# Antibody swaps against a phage antirepressor KilAC domain-containing protein

Target, from Eubacteriales: MNQIASSKNSLLVREVAKVISKSNGIIIGEKRLYEKLRVWGLVFKNSTEPKQFAVEKGYLETVEGTRETSTGVFTYRTTRVTGKGQEYILKRLLKEEEEQLSMLS

Starting heavy (HC) and light (LC) variable domains, each numbered sequentially: VH: EVQLLESGGGLVQPGGSLRLSCAASGLTSGIKRMTWVRQAPGKGLEWVSGIEESNGNTYYADSVKGRFTISRDNSKNTLYLQMNSLRAEDTAVYYCAKVVKYLISFYYWGQGTLVTVSS VL: DIQMTQSPSSLSASVGDRVTITCRSSQGTLYGLAWYQQKPEKAPQSLIYAAFVLKSGVPSRFSGSGSGTDFTLTISNLQPEDFATYYCQQERGNIFTFGGGTKVEIK

A model of the two together, with the target as the first chain:
Amino acid sequence: MNQIASSKNSLLVREVAKVISKSNGIIIGEKRLYEKLRVWGLVFKNSTEPKQFAVEKGYLETVEGTRETSTGVFTYRTTRVTGKGQEYILKRLLKEEEEQLSMLS
Amino acid sequence: EVQLLESGGGLVQPGGSLRLSCAASGLTSGIKRMTWVRQAPGKGLEWVSGIEESNGNTYYADSVKGRFTISRDNSKNTLYLQMNSLRAEDTAVYYCAKVVKYLISFYYWGQGTLVTVSS
Amino acid sequence: DIQMTQSPSSLSASVGDRVTITCRSSQGTLYGLAWYQQKPEKAPQSLIYAAFVLKSGVPSRFSGSGSGTDFTLTISNLQPEDFATYYCQQERGNIFTFGGGTKVEIK
Repeated sequence: MNQIASSKNSLLVREVAKVISKSNGIIIGEKRLYEKLRVWGLVFKNSTEPKQFAVEKGYLETVEGTRETSTGVFTYRTTRVTGKGQEYILKRLLKEEEEQLSMLS
Repeated sequence: EVQLLESGGGLVQPGGSLRLSCAASGLTSGIKRMTWVRQAPGKGLEWVSGIEESNGNTYYADSVKGRFTISRDNSKNTLYLQMNSLRAEDTAVYYCAKVVKYLISFYYWGQGTLVTVSS
Repeated sequence: DIQMTQSPSSLSASVGDRVTITCRSSQGTLYGLAWYQQKPEKAPQSLIYAAFVLKSGVPSRFSGSGSGTDFTLTISNLQPEDFATYYCQQERGNIFTFGGGTKVEIK
């Protein structure tokens, strides 16, 4: 269990976008969702790397994987969104929509 | 801001007809559906009918299907509910409400108009 | 089609209490559930959407939780203005269904 485990309910950022679409109909792709994460301070600018705050709050995590090639074994890091992070993202997106209602009126 | 004002309620005999109106103002993007929700005296809320803002598709609760018709007049920004073949169980306060896109909730409500079906 | 079972149908509580209202749906939804508050002689007001998101202006003593078929509305530190009837609501297939309501009364 152990050395590169992710949380049971964690999803890739693009998978979160699909869950949100099924739940609320929001059409948002992986690229635009990452831009939101950067604006919200959960991911470093120009990166997919989680900031420490997002990891400490339990919103994001990093999972390492490996790939074998003819020249060796390479590691790569993948950002995943925890269940708590998925709820946080949905809440922020919906609050932004709600705020736009008052601004437009 | 969105504001909704219902009118057209009143006393009508069983088998009669009545048309409710809902004047809407302050429409903004993000509105998904205009709806009618009713509440019989001392009872809970019951969704009655809805019309999708973008395509005009209409939807009805089984209890009113075939008797009620929802429609709108975009030039007057008004929603209508034509109620035919009224029954005593249709007695209720009728609310106009709007569903906000993505929130999927009745975010805006009117004050209601009372319909009484009695001989 | 969808059955929404809300419990209890009524409850009595004192100011300062924590109260919990439950809503069970016959068909699951991830977060597609809303809560409303209705005071006597007034139209309902939206309270919570997406199961757990408070509408702007709703006090933080209100909270929602749950997913799938079981959902909960909790009022912490009950205040005099919270005496009202509460409804849950779900949408599926462009049809909306409300729970039967929970009347919260002061003891």

All structures and binding effects here are computed predictions, not measurements.

## Round 1: LC Ile30, LC Arg56

Consider isoleucine in place of LC Leu30 and arginine in place of LC Ser56. Predicted binding hardly changes. Position 30 loses target Val19, while position 56 retains only its backbone hydrogen bond to target Glu98, dropping those to Lys95 and from its side chain. These losses seem tolerable, but the parent sequence stays.

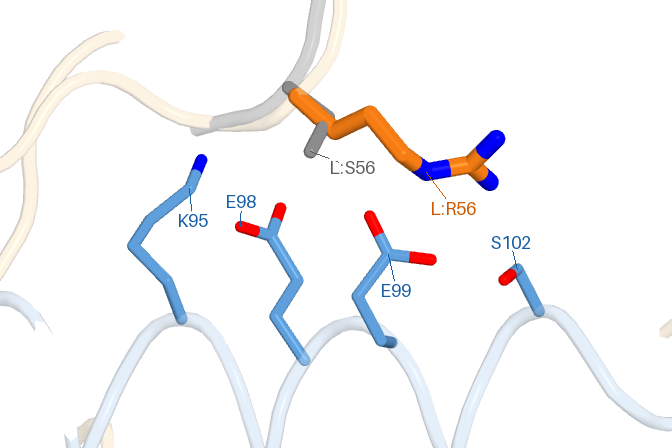
LC Ser56 (gray) becomes arginine (orange) near target Lys95 and Glu98 (blue). Dashes in these pictures mark polar contacts in a single prediction; the text goes by what most predictions agree on, which may be fewer bonds.

## Round 2: HC Asp107, LC Thr50

Aspartate in place of HC Tyr107, with threonine in place of LC Ala50, versus the parent sequence: predicted far weaker. No reliable pose emerges. Tyr107, in HC CDR3, hydrogen-bonds to target Glu98, which aspartate might repel. Ala50 only grazes target Asn24 and Leu94.

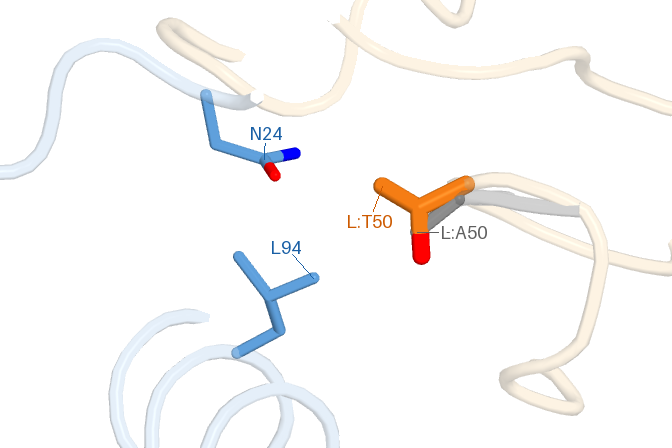
LC Thr50, overlaid on the earlier pose, near target Asn24 and Leu94.

## Round 3: HC Met102, LC Tyr53

Methionine in place of HC Tyr102, with tyrosine in place of LC Val53, appears severely detrimental to predicted binding. The docking becomes uncertain. Tyr102 lies against target Gly25, Ile26 and Glu97. Val53 nestles against target Lys91 and Lys95, where a ring may be too bulky.

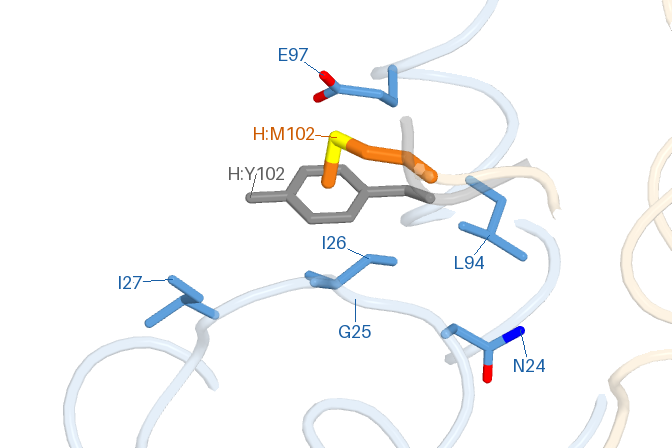
HC Met102 near target Asn24, Gly25, Ile26 and Glu97.

## Round 4: HC Met107, LC Asp55

Methionine in place of HC Tyr107 and aspartate in place of LC Lys55 are predicted to make a much poorer binder. Its placement is unresolved. Methionine lacks the hydroxyl for bonding to target Glu98, and Asp55 may bring an unwelcome negative charge near that same residue.

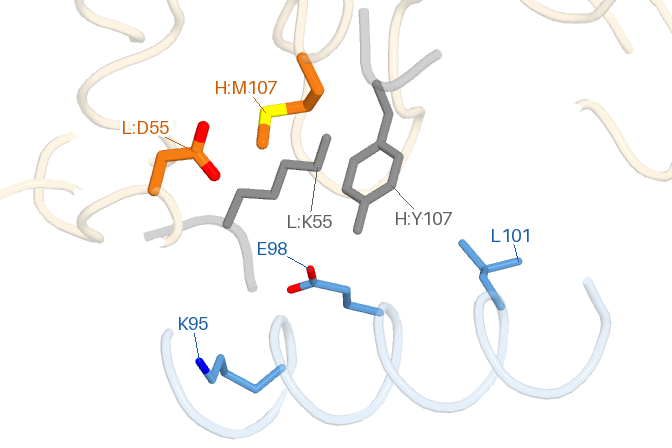
HC Met107 and LC Asp55 near target Lys95, Glu98 and Leu101.

## Round 5: LC Pro53, LC Tyr54

The variant with proline in place of LC Val53 and tyrosine in place of LC Leu54 is expected to lose considerable affinity. It has no dependable pose. Leu54 hydrogen-bonds to target Lys95 through its backbone, so a rigid proline next door could distort this stretch of CDR2.

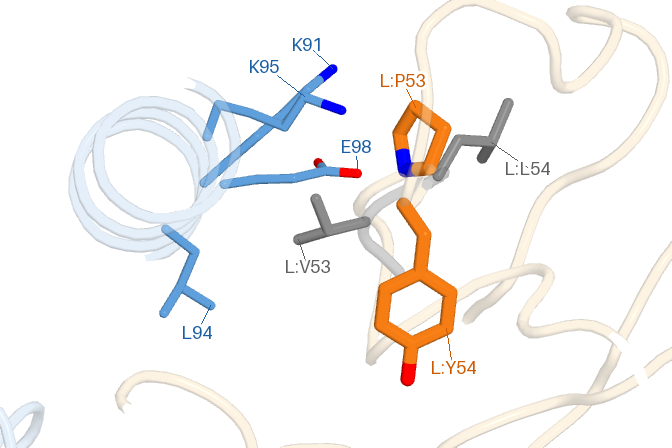
LC Pro53 and Tyr54, overlaid on the earlier pose, near target Lys91 and Lys95.

## Round 6: HC Lys107, LC Gln50

Lysine in place of HC Tyr107, with glutamine in place of LC Ala50, is a large predicted loss. The complex is poorly defined. Lysine could complement target Glu98, so charge alone may not substitute for the ring. Alternatively, glutamine may crowd target Asn24 and Leu94.

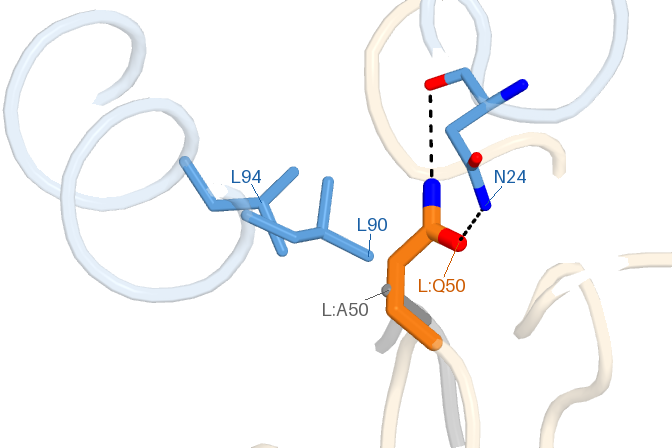
LC Gln50 near target Asn24, Leu90 and Leu94.

## Round 7: HC Phe108, LC Trp52

Consider phenylalanine in place of HC Tyr108 and tryptophan in place of LC Phe52. They badly hurt predicted binding, leaving the orientation uncertain. Tyr108 merely brushes target Leu101, whereas Phe52 rests against target Glu87 and Leu90, a fit the larger ring may disturb.

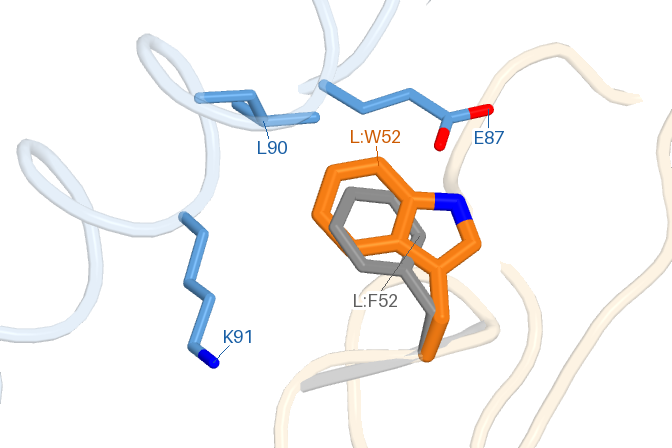
LC Trp52, overlaid on the earlier pose, near target Glu87, Leu90 and Lys91.

## Round 8: HC Tyr103, LC Asp54

Tyrosine in place of HC Leu103, with aspartate in place of LC Leu54, versus the parent sequence: predicted much weaker. No trustworthy arrangement forms. Leu103 makes a hydrophobic contact with target Leu94 that tyrosine may overfill, and Asp54 adds charge to the loop holding target Lys95.

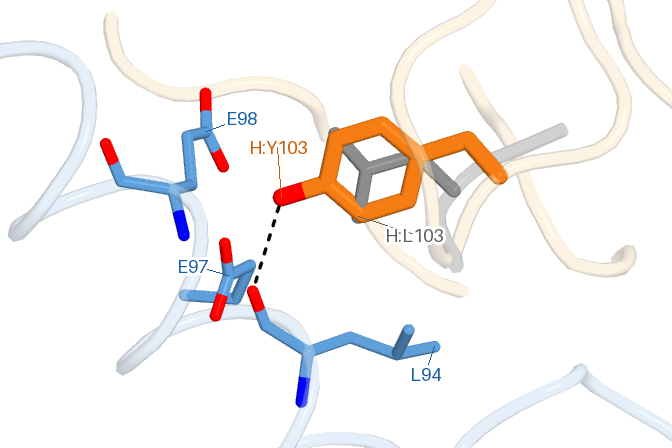
HC Tyr103 near target Leu94, Glu97 and Glu98.

## Round 9: HC Gly53, HC Lys102

Glycine in place of HC Glu53, with lysine in place of HC Tyr102, appears inconsequential for predicted binding. Neither residue at 53 steadily contacts the target. Lysine keeps tyrosine's packing and forms a salt bridge with target Glu97, but loses the backbone hydrogen bond to Asn24. HC Thr28 also leaves target Leu104. Gains and losses may cancel, and the starting design remains the parent sequence.

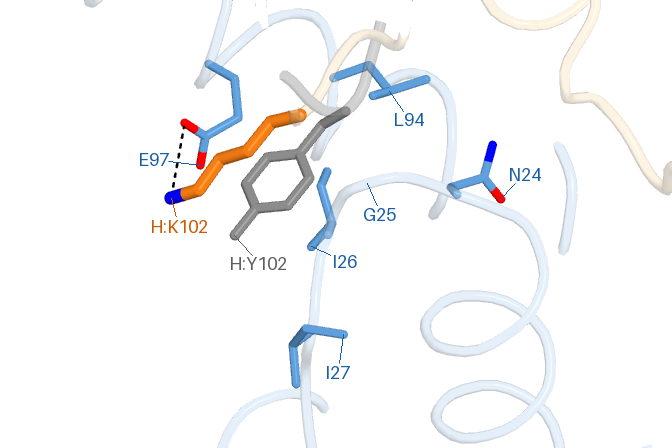
HC Lys102 near target Asn24, Gly25, Ile26 and Glu97.

## Round 10: LC Phe31, LC Arg55

Phenylalanine in place of LC Tyr31 and arginine in place of LC Lys55 are predicted to make a poorer binder. The pose is unreliable. Tyr31 lies against target Glu87 and Leu90, and Lys55 skims target Lys95 and Glu98. These contacts don't explain why such conservative swaps cost binding.

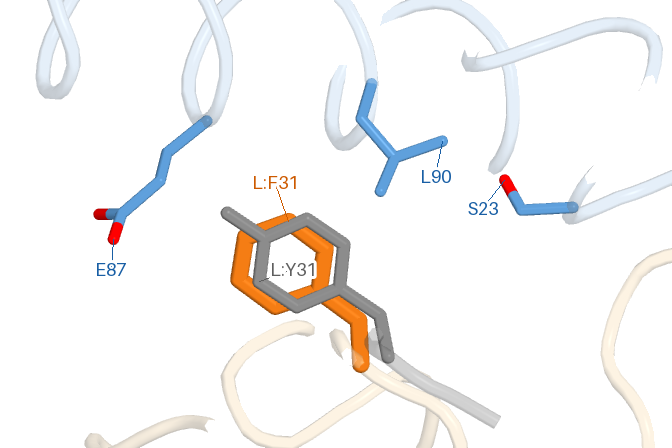
LC Phe31 near target Ser23, Glu87 and Leu90.

## Round 11: LC Tyr30, LC Asn56

The variant with tyrosine in place of LC Leu30 and asparagine in place of LC Ser56 is expected to gain affinity. The CDR1 ring reaches beyond target Val19 to Lys22 and Ser23, and the LC Gly32 backbone now bonds to Ser23. Asn56 keeps the hydrogen bond to target Lys95 and its backbone bond to Glu98, trading the other Glu98 bond for packing. Broader coverage plausibly helps. Both swaps enter the parent sequence.

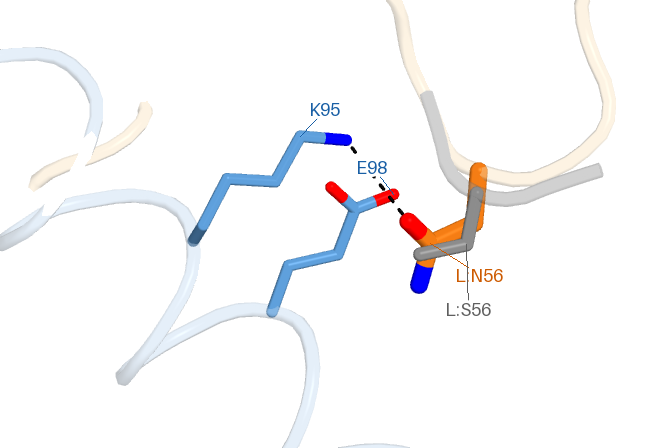
LC Asn56 near target Lys95 and Glu98.

## Round 12: LC His52, LC Ser56

Histidine in place of LC Phe52, with serine in place of LC Asn56, is a large predicted loss. The docking is unsettled. Phe52 covers target Glu87, Leu90 and Lys91, which a smaller, more polar ring may do poorly. Serine worked in the starting design, making histidine the likelier cause.

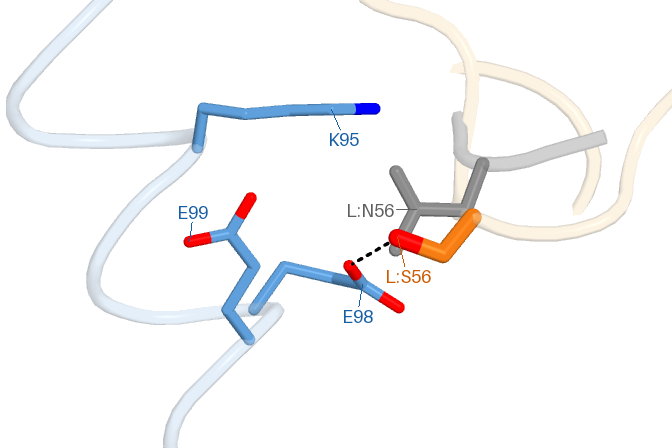
LC Ser56 near target Lys95, Glu98 and Glu99.

## Round 13: LC His52, LC Trp56

Consider histidine in place of LC Phe52 again, with tryptophan in place of LC Asn56. They greatly hurt predicted binding, and no clear pose results. Tryptophan probably cannot reproduce asparagine's bond to target Lys95. Histidine is again suspect, though never tested alone.

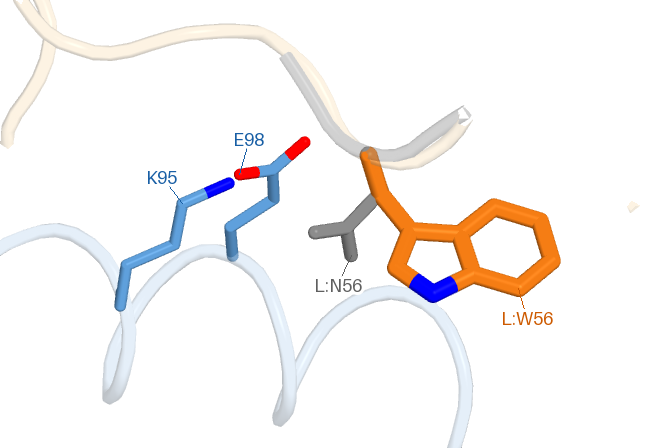
LC Trp56, overlaid on the earlier pose, near target Lys95 and Glu98.

## Round 14: HC Phe29, HC Arg104

Phenylalanine in place of HC Ser29, with arginine in place of HC Ile104, versus the parent sequence: predicted stronger. Position 29 makes no lasting target contact either way. Isoleucine touched target Asn24, while the longer, polar arginine also meets Ser23 and hydrogen-bonds to its backbone.

LC Tyr30 and Tyr31 gain hydrogen bonds to target Gln86 and Glu87, respectively, but Tyr30 loses Lys22 and Tyr31 loses a backbone bond to Ser23. HC Thr28 leaves target Leu104. The new bonds may outweigh these losses, and both swaps carry forward.

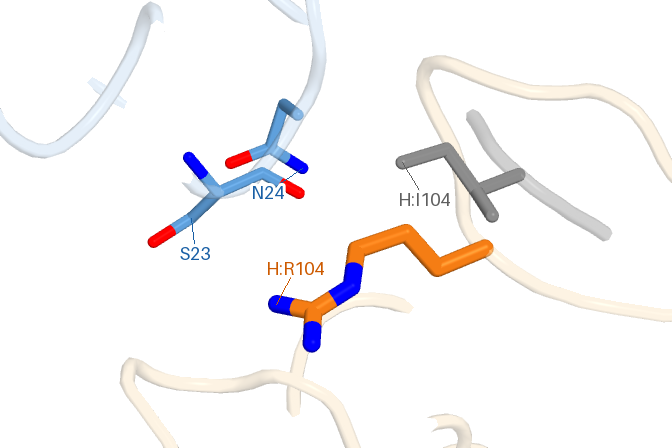
HC Arg104 near target Ser23 and Asn24.

## Round 15: LC Arg30, LC His31

Arginine in place of LC Tyr30, with histidine in place of LC Tyr31, appears detrimental to predicted binding. Arginine retains target Val19 and the bond to Gln86 but loses Ser23. Histidine retains target Leu90 but loses Glu87 entirely. The tyrosines seem better at combining broad packing with hydrogen bonding, and they stay.

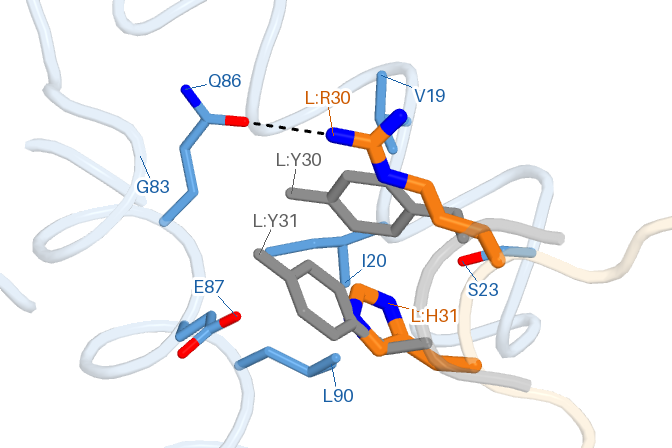
LC Arg30 and His31 near target Val19, Ser23, Gln86, Glu87 and Leu90.

## Round 16: HC Lys102, LC Arg56

Lysine in place of HC Tyr102 and arginine in place of LC Asn56 are predicted to make a better binder. Lysine gives up target Gly25 and forms the Glu97 salt bridge, this time keeping the backbone bond to Asn24. Arg56 drops target Lys95 and retains only its backbone bond to Glu98. Both swaps appeared in earlier neutral pairs, so their value may depend on context. Both are kept.

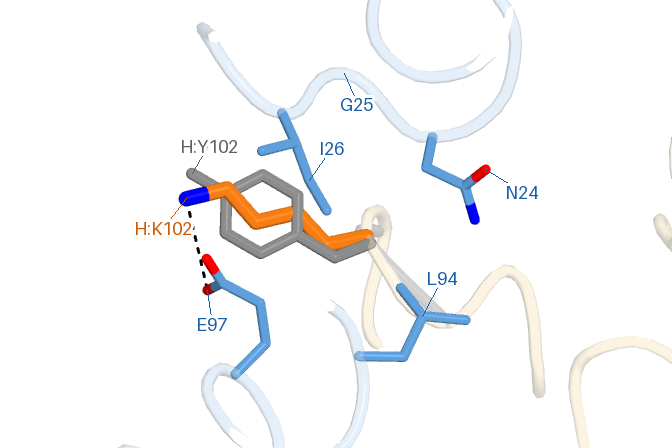
HC Lys102 near target Asn24, Ile26 and Glu97.

## The final design

The best design carries HC Phe29, Lys102 and Arg104 with LC Tyr30 and Arg56. It is predicted to bind far better than the start, with a confidently modelled interface.

Final sequences: VH: EVQLLESGGGLVQPGGSLRLSCAASGLTFGIKRMTWVRQAPGKGLEWVSGIEESNGNTYYADSVKGRFTISRDNSKNTLYLQMNSLRAEDTAVYYCAKVVKKLRSFYYWGQGTLVTVSS VL: DIQMTQSPSSLSASVGDRVTITCRSSQGTYYGLAWYQQKPEKAPQSLIYAAFVLKRGVPSRFSGSGSGTDFTLTISNLQPEDFATYYCQQERGNIFTFGGGTKVEIK

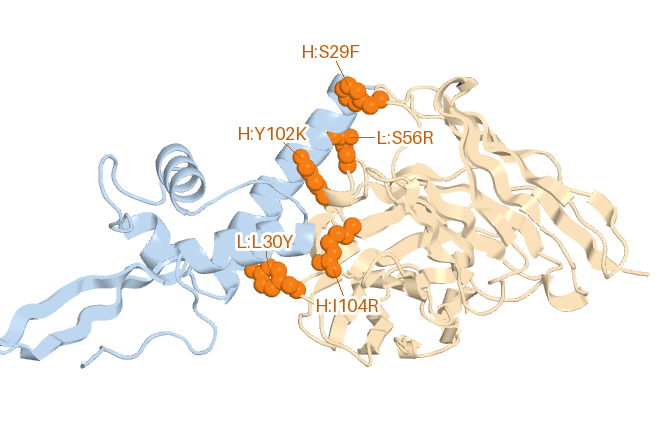
The final complex, with the target pale blue, the binder pale orange and changed side chains as orange spheres.

## What this target wants

The predictions favor long, positive side chains at HC 102 and 104, reaching target Glu97 and the Ser23 backbone. They favor tyrosines that both pack and hydrogen-bond: LC 30 at target Gln86, LC 31 at Glu87, and HC 107 and framework LC 49 at Glu98. Nonpolar HC Val100, HC Leu103, LC Phe52 and LC Val53 cover target Leu101, Leu94, Lys91 and neighboring helix residues. LC 54 and 56 contribute backbone bonds, with 56 accepting serine, asparagine or arginine.

The predictions disfavor replacing HC Tyr107, HC Leu103, LC Tyr31 or LC residues 52 to 55, and enlarging LC Ala50. Every swap came in a pair, so these individual preferences remain inferences.